Target, the secondary thiamine-phosphate synthase enzyme from Gammaproteobacteria: MKIYQTTLAFHTSNRGTFNITDDIDDVIAESDISIGLCHVFCQHTSASLIVTENADPTVRQDIEYWMKKNVIDGDRNFHHNYEGDDDMSGHIRTILTETSHTLPISNGELNLGTWQGLFLYEHRIGRFNRQVIVTIQGE

Starting nanobody, numbered sequentially along its chain: EVQLVESGGGLVQAGGSLGLSCSASGLTSLIRSMGWYRQAPGKQREFVARISEELFTRYADTVKGRFTISRDNAKNTVYLQMNSLKPEDTAVYYCSSTTIFNTRYWGQGTLVTVSS

Predicted complex (target, then binder):
Amino acid sequence: MKIYQTTLAFHTSNRGTFNITDDIDDVIAESDISIGLCHVFCQHTSASLIVTENADPTVRQDIEYWMKKNVIDGDRNFHHNYEGDDDMSGHIRTILTETSHTLPISNGELNLGTWQGLFLYEHRIGRFNRQVIVTIQGE
Amino acid sequence: EVQLVESGGGLVQAGGSLGLSCSASGLTSLIRSMGWYRQAPGKQREFVARISEELFTRYADTVKGRFTISRDNAKNTVYLQMNSLKPEDTAVYYCSSTTIFNTRYWGQGTLVTVSS
């Protein structure tokens, strides 16, 4: 049983999603682990991780539309408002999605369905640096 | 099928700059990401930089602050601006892309030589 861990840094440029499946597969290759579990952890309270449909970008466009409509930036009822209109909504969006995922590894790569991608979801407007810890355990 | 063609490699002195480009052709609508890897003699190929259609980027720690990746979605072209080059940056630089079906394509590579 082997354990491998590393941290990936992403530079985000605005609210949106970034398919990071390639980045995780590169880490799996570095680990020399062919079967096991890959745990991915986003070290932030206003960015998160989603596994969703990867082929049609309108799926992620509609997800963002729903989030914007239902989690209002700068909602007048928010008490936490001194760090910009997108800060508290960023926290809520992160709670509504996932801070971490545990994904299967088979044959030295993520064993996702054909239409699944792993995405970093940036909930803040503007430029941020986002860290994701990848922990791989297996054989 | 996706085809990738790199250009811009060459010889440059340490401290200098060099710009690489990579044009994608074929089934480019299937591309989800584009990036750069490099391989020095006797070493394994290593990640350099990646950029999404939404212009999110990731850089290897060894190139942060010196290299900039950018993308022209209309031309299906990715660029790597390399500044403050060091002899350790000498390598064959490969353009890469991955499709929505997890198929990864590689260019033929372009040699960058940094002399002291």
């Amino acid at each position: 049983m082997k354990i491998y861990q590393t941290t990936l840094a992403f530079h985000t440029s605005n609210r949106g999603t970034f398919n990071i499946t390639d980045d995780i597969d590169d880490v799996i290759a570095e680990s020399d682990i062919s079967i096991g579990l890959c745990h991915v952890f986003c070290q932030h309270t206003s960015a998160s991780l989603i596994v969703t449909e990867n082929a049609d970008p309108t799926v992620r466009q509609d997800i963002e539309y729903w989030m914007k409509k239902n989690v209002i930036d700068g909602d007048r009822n928010f008490h936490h408002n001194y760090e910009g209109d997108d800060d508290m909504s960023g926290h809520i969006r992160t709670i509504l999605t996932e801070t971490s995922h545990t994904l299967p590894i088979s044959n030295g790569e993520l064993n996702l369905g054909t239409w699944q991608g792993l995405f970093l979801y940036e909930h803040r407007i503007g430029r941020f640096n986002r860290q994701v810890i990848v922990t791989i355990q297996g054989e | 099928e996706v085809q990738l063609v790199e250009s811009g490699g060459g010889l440059v002195q340490a401290g200098g700059s060099l710009g690489l480009s990579c044009s994608a052709s074929g089934l480019t609508s299937l591309i989800r990401s584009m990036g750069w890897y490099r391989q020095a003699p006797g070493k394994q190929r290593e990640f350099v930089a990646r950029i999404s259609e939404e212009l999110f980027t990731r850089y290897a720690d060894t190139v942060k602050g010196r290299f900039t990746i950018s993308r022209d979605n209309a031309k299906n072209t990715v660029y790597l601006q390399m500044n403050s080059l060091k002899p350790e940056d000498t390598a064959v630089y490969y353009c890469s892309s991955t499709t929505i079906f997890n198929t990864r394509y590689w260019g033929q590579g372009t040699l960058v030589t940094v002399s002291s």

Every structure and outcome here is a computed prediction, and none rests on a binding measurement.

What does p.Thr57Gln/p.Arg58Tyr, in the binder's CDR2, do to the starting design?

Prediction: Computed binding goes down, and the starting design remains the template. There, binder Thr57 shares a backbone hydrogen bond with target His11, while Arg58 lies against target Leu8 and Phe10 and forms a salt bridge with Asp23. The mutant cannot be placed reliably. Losing the positive charge is a plausible cause, but the mutations are not separated.

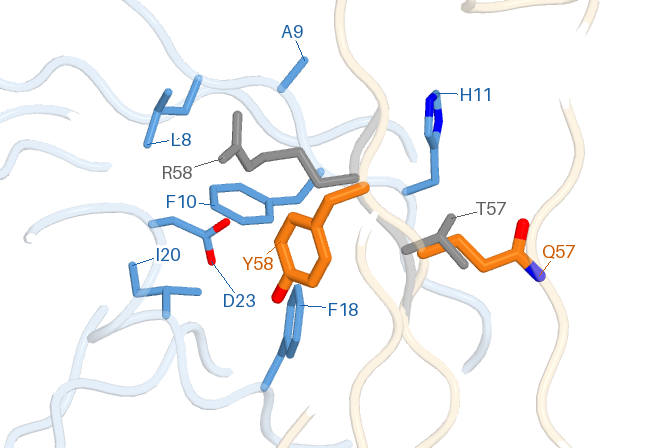
The p.Thr57Gln/p.Arg58Tyr mutant is laid onto the template's pose, with old side chains gray, new ones orange and target residues, including Phe10, His11 and Asp23, blue. Dashes in these pictures mark polar contacts in a single prediction; a bond that most other predictions lack is treated as absent in the text.

What follows from shortening a CDR1 side chain with p.Arg32Thr?

Prediction: The mutant comes out ahead and becomes the template. Binder Arg32 contacts target Asn19 and pairs with Asp22, whereas threonine only grazes target Asn54. Meanwhile, binder Ile100 gains contact and a backbone hydrogen bond with target Trp115, which binder Phe101 releases. The benefit may therefore be indirect, with the smaller residue letting CDR3 settle differently.

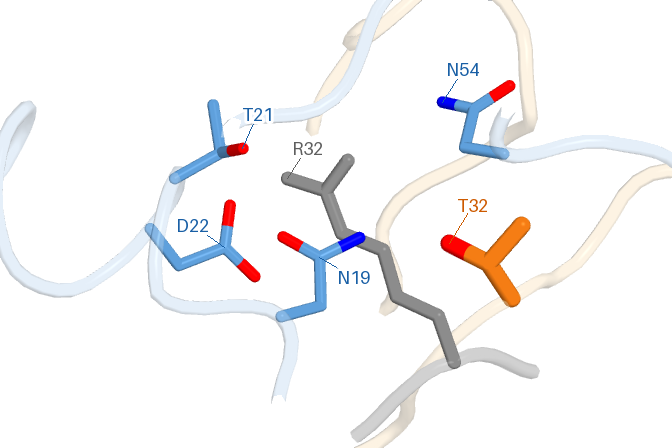
The p.Arg32Thr site appears with target Asn19, Thr21, Asp22 and Asn54.

How does p.Arg104Lys, which preserves a positive charge in CDR3, fare?

Prediction: It underperforms in silico and is dropped. Binder Arg104 forms salt bridges with target Asp22 and Asp26, also resting against Asp22 and hydrogen bonding to its backbone. Lysine keeps only the bridge to Asp26. Arginine's broad guanidinium group can probably span these helix residues in a way that lysine's compact amino group cannot.

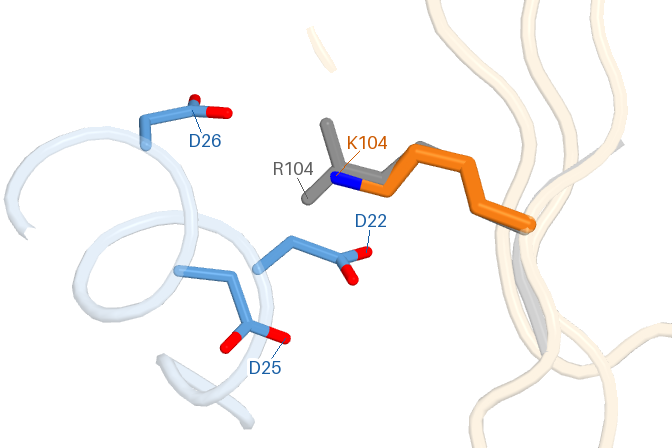
Target Asp22, Asp25 and Asp26 are drawn around p.Arg104Lys.

What happens when p.Ser52Tyr puts an aromatic ring into CDR2?

Prediction: The mutation is tolerated, with no clear gain, and the template stays. Binder Ser52 has no stable partner, while tyrosine reaches target Phe10 and Phe18 and hydrogen bonds to Asp23. However, the binder shifts, losing links that include its Glu54 salt bridge to target Arg60 and its Ser33 hydrogen bond to target Asp22. Gains and losses appear to cancel.

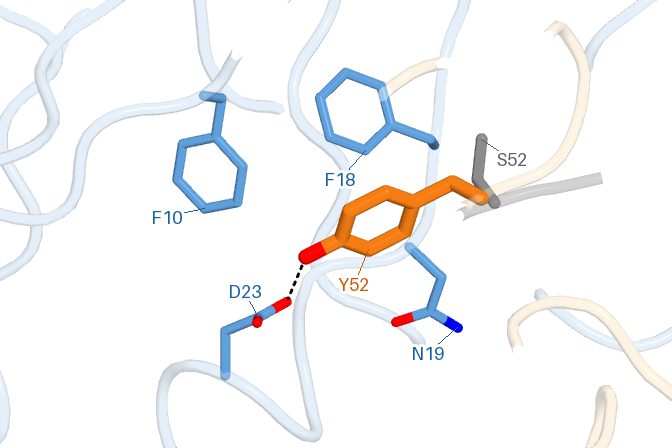
The p.Ser52Tyr site is shown with target Phe10, Phe18 and Asp23, the old binder laid onto the new pose.

How does histidine serve in CDR3, as p.Arg104His?

Prediction: Computed binding goes down sharply, so arginine stays. Histidine still touches and hydrogen bonds to target Asp22, but the salt bridges to Asp22 and Asp26 vanish. Being shorter and mostly uncharged at neutral pH, it seems a poor match for this acidic patch, consistent with the milder loss for positively charged lysine.

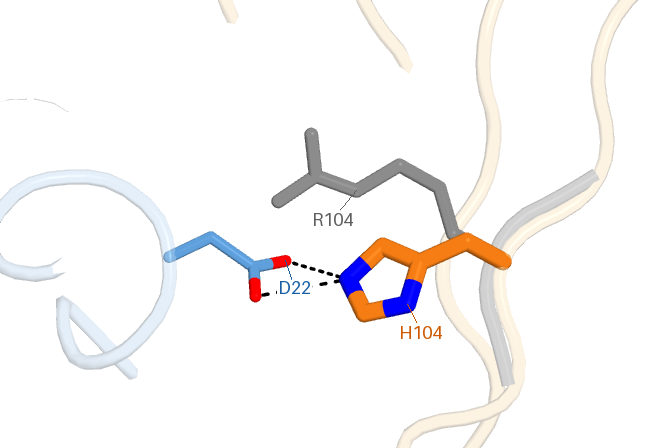
Target Asp22 is drawn beside p.Arg104His, with the old binder laid onto the new pose.

And what does histidine do in CDR1, as p.Ser33His?

Prediction: The mutant comes out about level and is not adopted. Like serine, histidine hydrogen bonds to target Asp22, and it also leans against that residue. Binder Phe101 regains contact with target Trp115 as binder Ile100 loses its backbone bond there. Either side chain seems adequate as a partner for the aspartate.

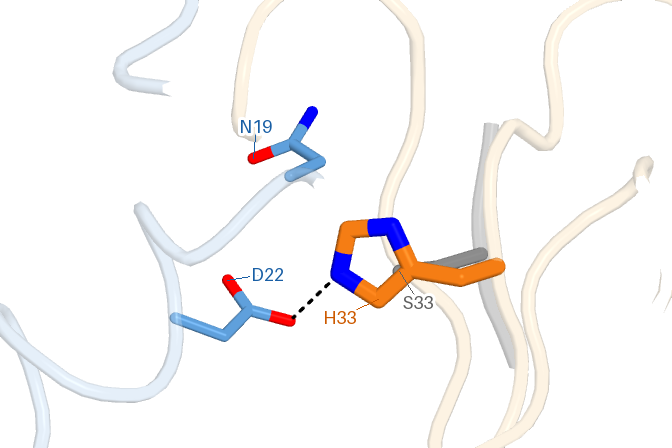
The p.Ser33His site appears with target Asn19 and Asp22.

What comes of changing CDR2 and CDR3 together with p.Glu54Lys/p.Phe56Tyr/p.Arg104Lys?

Prediction: This is a far poorer predicted binder, and the template stands. The mutations disturb binder Glu54, which pairs with target Arg60, binder Phe56, which touches target Phe18, and binder Arg104 at the acidic helix. No dependable pose emerges. Lys104 is already unfavorable alone, and charge reversal near target Arg60 may add to the cost.

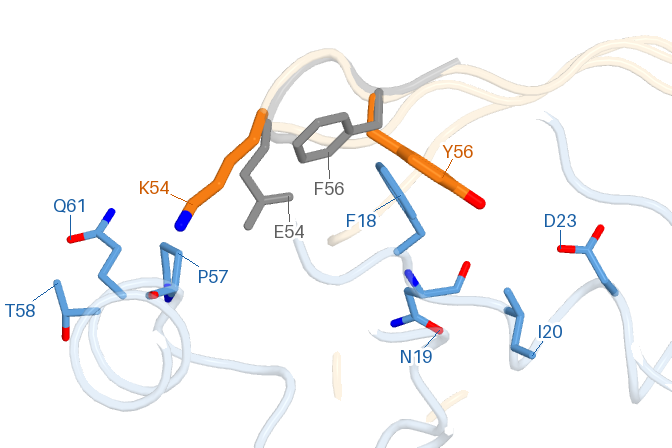
The p.Glu54Lys/p.Phe56Tyr mutations are laid onto the template's pose near target Phe18, Asp23, Pro57 and Gln61.

What is the effect of a purely hydrophobic side chain in CDR2, with p.Arg58Leu?

Prediction: It is damaging, and Arg58 is retained. Leucine keeps contact with target Phe10 and adds Thr12 and Phe18, but cannot reproduce arginine's salt bridge to Asp23. The binder moves, and its framework Tyr37 lets go of target Asp26. Extra nonpolar contact apparently fails to replace a charged anchor.

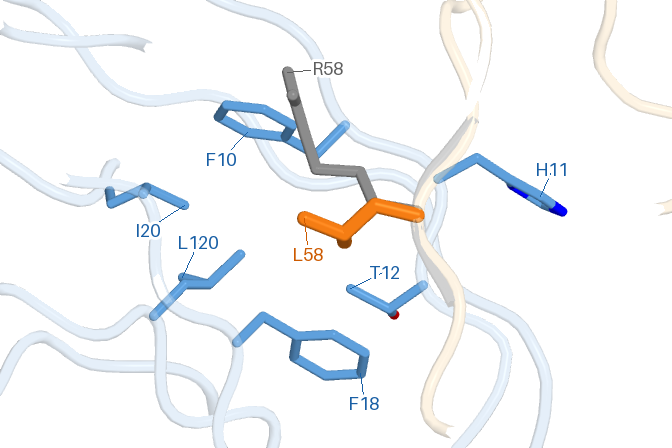
Target Phe10, Thr12 and Phe18 surround p.Arg58Leu, with the old binder laid onto the new pose.

How does CDR2 respond to p.Phe56Pro?

Prediction: The mutant falls far behind and is discarded. Binder Phe56 rests on target Phe18, whereas proline meets target His11 in a shifted pose. Binder Arg58 loses target Phe10, and binder Ile100 loses target Trp115. Proline restricts the backbone and may distort the loop, so the result need not mean that an aromatic ring is required.

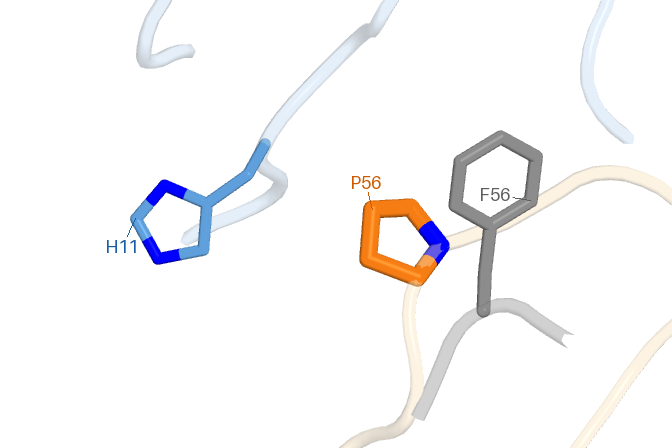
The p.Phe56Pro site is shown beside target His11, with the old binder laid onto the new pose.

What about serine in CDR2 and proline in CDR3, as p.Phe56Ser/p.Phe101Pro?

Prediction: Computed binding is about unchanged, and the template is kept. Binder Ser56 maintains contact with target Phe18 and adds a hydrogen bond to the His11 backbone. Binder Pro101 keeps target Thr114, adds Trp115 and bonds through its backbone to Asn54. Neighboring binder residues Ile100 and Asn102 lose hydrogen bonds, which may offset these gains.

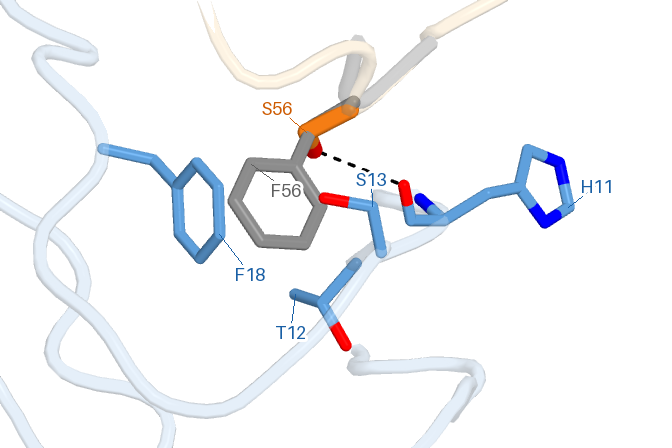
The p.Phe56Ser mutation appears with target His11, Ser13 and Phe18, the old binder laid onto the new pose.

Where does p.Arg58Glu/p.Thr98Leu/p.Arg104Ile, spanning CDR2 and CDR3, lead?

Prediction: It underperforms badly in silico and is set aside. In the template, binder Arg58 and Arg104 pair with the target's helix aspartates, and binder Thr98 hydrogen bonds to target Asp22. The mutant has no trustworthy placement. An acid and nonpolar side chains probably suit this negative surface poorly, though their separate costs are unknown.

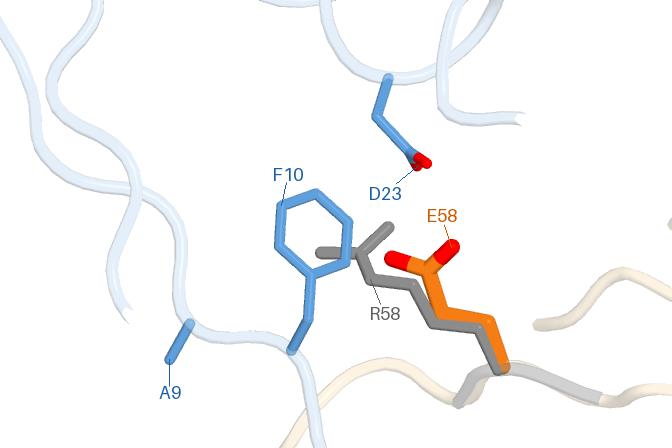
The p.Arg58Glu mutation is laid onto the template's pose beside target Ala9, Phe10 and Asp23.

How does another CDR2 and CDR3 combination, p.Ser52Tyr/p.Phe101Pro/p.Thr103Lys, compare?

Prediction: Computed binding goes up, and all three mutations enter the template. In a shifted pose, binder Tyr52 gains a hydrogen bond to target Asp23. Binder Pro101 only brushes target Thr114, where phenylalanine made fuller contact, and binder position 103 has no lasting partner before or after. Lysine's charge might complement the acidic target at a distance, but the contacts do not clearly explain the gain, and no single mutation can claim it.

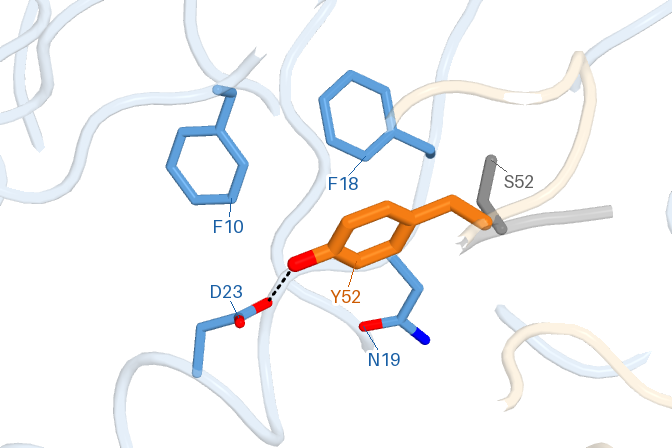
Target Phe10, Phe18 and Asp23 frame p.Ser52Tyr, with the old binder laid onto the new pose.

What if arginines in CDR2 and CDR3 are exchanged through p.Arg50Tyr/p.Arg58Leu/p.Arg104Lys?

Prediction: The combination is severely damaging and is not kept. Binder Arg50 forms salt bridges with target Asp23 and Asp26, alongside those from binder Arg58 and Arg104. With all three replaced, the binder's position is uncertain. Leu58 and Lys104 are each unfavorable alone on the previous template, so the share due to Tyr50 is unclear.

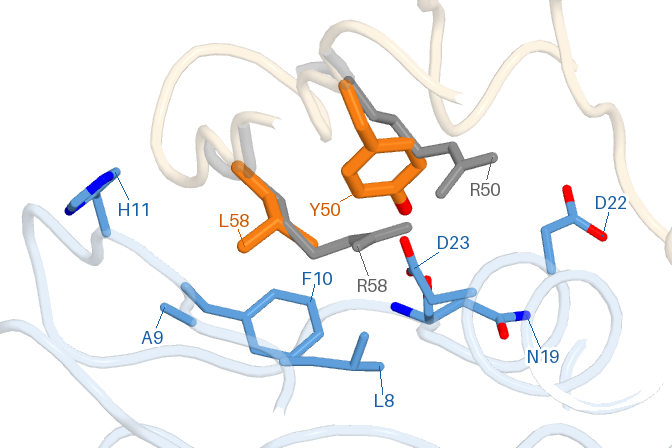
The p.Arg50Tyr/p.Arg58Leu mutations are laid onto the template's pose near target Phe10, Asp22 and Asp23.

What do the smaller CDR2 side chains of p.Glu54Asp/p.Phe56Ser bring?

Prediction: The mutant outperforms the template in silico and replaces it. Binder Glu54 has no persistent contact in the outgoing template, whereas Asp54 touches target Phe18 and hydrogen bonds through its backbone to Ser13. Binder Ser56 preserves contact with target Phe18, adds Thr12 and bonds to the Ser13 backbone. Together, the shorter residues may let CDR2 fit more closely against this strand and loop.

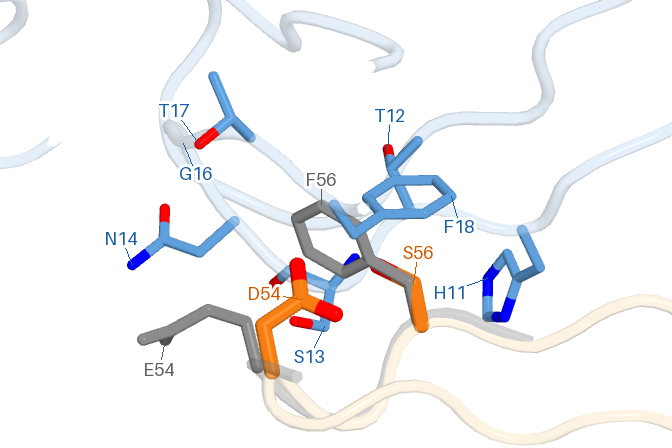
The p.Glu54Asp/p.Phe56Ser sites appear with target Thr12, Ser13 and Phe18.

How does p.Tyr52Ser/p.Arg58Leu, which includes a return to an original CDR2 residue, turn out?

Prediction: It comes out far behind, leaving the template in place. Binder Ser52 gives up tyrosine's contacts with target Phe10, Phe18 and Asp23. Binder Leu58 again finds target Phe10, Thr12 and Phe18 without a salt bridge, and the shifted binder loses its Tyr37 bond to target Asp26. Removing these partners of target Asp23 together probably loosens the hold on the helix.

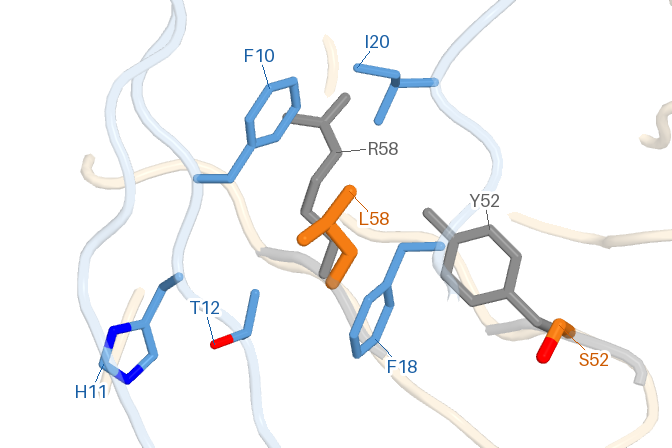
Target Phe10, Thr12 and Phe18 are drawn with p.Tyr52Ser/p.Arg58Leu, the old binder laid onto the new pose.

What results from placing aromatic rings in CDR2 with p.Ser56Phe/p.Arg58Tyr?

Prediction: Computed binding drops steeply, and neither mutation is retained. Binder Phe56 touches target Phe18 but lacks serine's bond to Ser13. Binder Tyr58 contacts target Phe10, Ile20 and Asp23 and bonds to the Asn19 backbone, yet supplies no salt bridge. The pose changes, and binder Tyr52 loses its packing. The rings may disrupt a fit that depends on both size and charge.

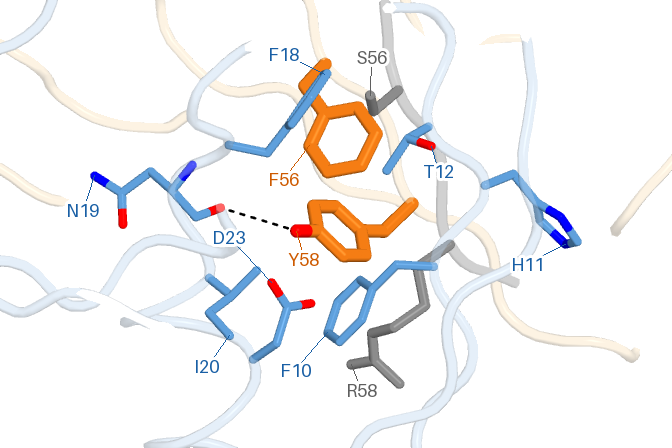
The p.Ser56Phe/p.Arg58Tyr sites are shown with target Phe10, Phe18, Asn19, Ile20 and Asp23.

How does the binder take p.Arg50Glu/p.Tyr52Trp/p.Arg58Asn, all in CDR2?

Prediction: It becomes a much poorer predicted binder, so the template holds. All three original residues engage target Asp23, the arginines through salt bridges and tyrosine through a hydrogen bond. The mutant finds no convincing docking arrangement. Glutamate may repel the target's aspartates, while asparagine lacks the charge and tryptophan the hydroxyl of the residues they replace.

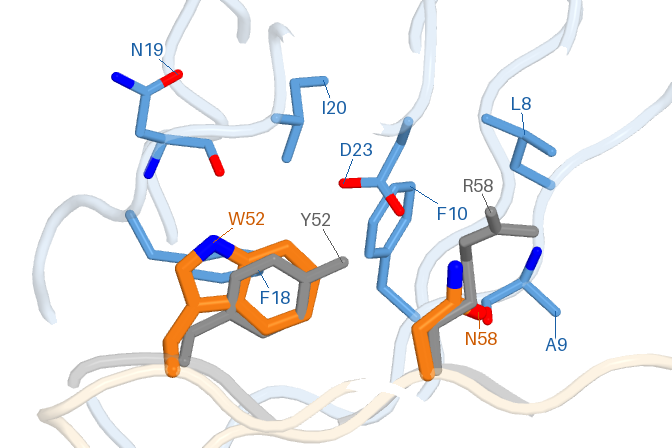
The p.Tyr52Trp/p.Arg58Asn mutations are laid onto the template's pose near target Phe10, Phe18 and Asp23.

What does p.Ser56Glu/p.Tyr59Ser/p.Asn102Trp do across CDR2 and CDR3?

Prediction: It is strongly damaging and is not carried forward. Binder Trp102 keeps asparagine's contact with target Thr21, adds Asp25 and Glu109, and hydrogen bonds to Asp22. But binder Glu56 loses serine's hold on target Thr12, Ser13 and Phe18, and binder Ser59 loses tyrosine's faint touch on target Ala9. As the pose shifts, binder Tyr52 leaves target Phe10 and Phe18. The CDR2 losses seem to outweigh the added CDR3 contact.

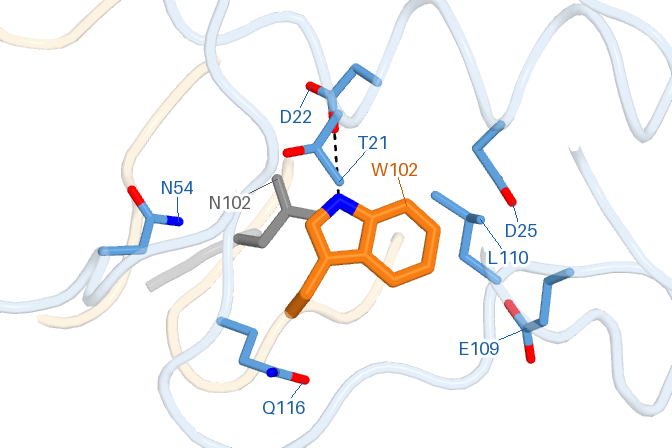
Target Thr21, Asp22, Asp25 and Glu109 are drawn around p.Asn102Trp.

The best design overall carries p.Arg32Thr/p.Ser52Tyr/p.Glu54Asp/p.Phe56Ser/p.Phe101Pro/p.Thr103Lys. It is a far better predicted binder than the starting nanobody, and its interface is modelled with confidence.

Final sequence: EVQLVESGGGLVQAGGSLGLSCSASGLTSLITSMGWYRQAPGKQREFVARIYEDLSTRYADTVKGRFTISRDNAKNTVYLQMNSLKPEDTAVYYCSSTTIPNKRYWGQGTLVTVSS

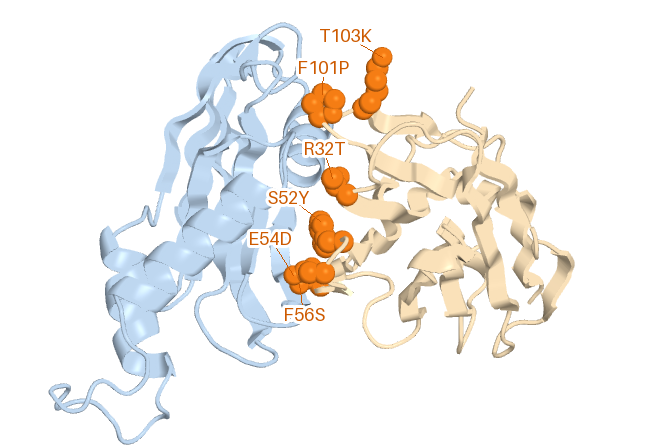
The whole final complex shows the target in pale blue and the binder in pale orange, with side chains that differ from the start as orange spheres.

What, then, does this target want from a binder? The predictions chiefly favor arginines at binder positions 50, 58 and 104, facing target Asp22, Asp23 and Asp26, supported by hydrogen bonds from binder Tyr37 and Thr98. Single mutations back Arg58 and Arg104, while the case for Arg50 rests on contacts and combined mutations.

Beside that helix, the favored binder sets Tyr52 against target Phe10, Phe18 and Asp23, brings small polar Asp54 and Ser56 to target Ser13, and pairs its Thr57 backbone with target His11. Threonine is preferred to arginine at binder position 32, so positive charge does not help everywhere. Binder Ile100 and Pro101 offer nonpolar surfaces to the target loops around Ala55 and Trp115.

The predictions argue against lysine or histidine at binder position 104, neutral or acidic replacements for Arg58, and proline at 56. They also disfavor combinations that win new contacts for bulky side chains while pulling CDR2 away from the target's phenylalanines and acidic helix.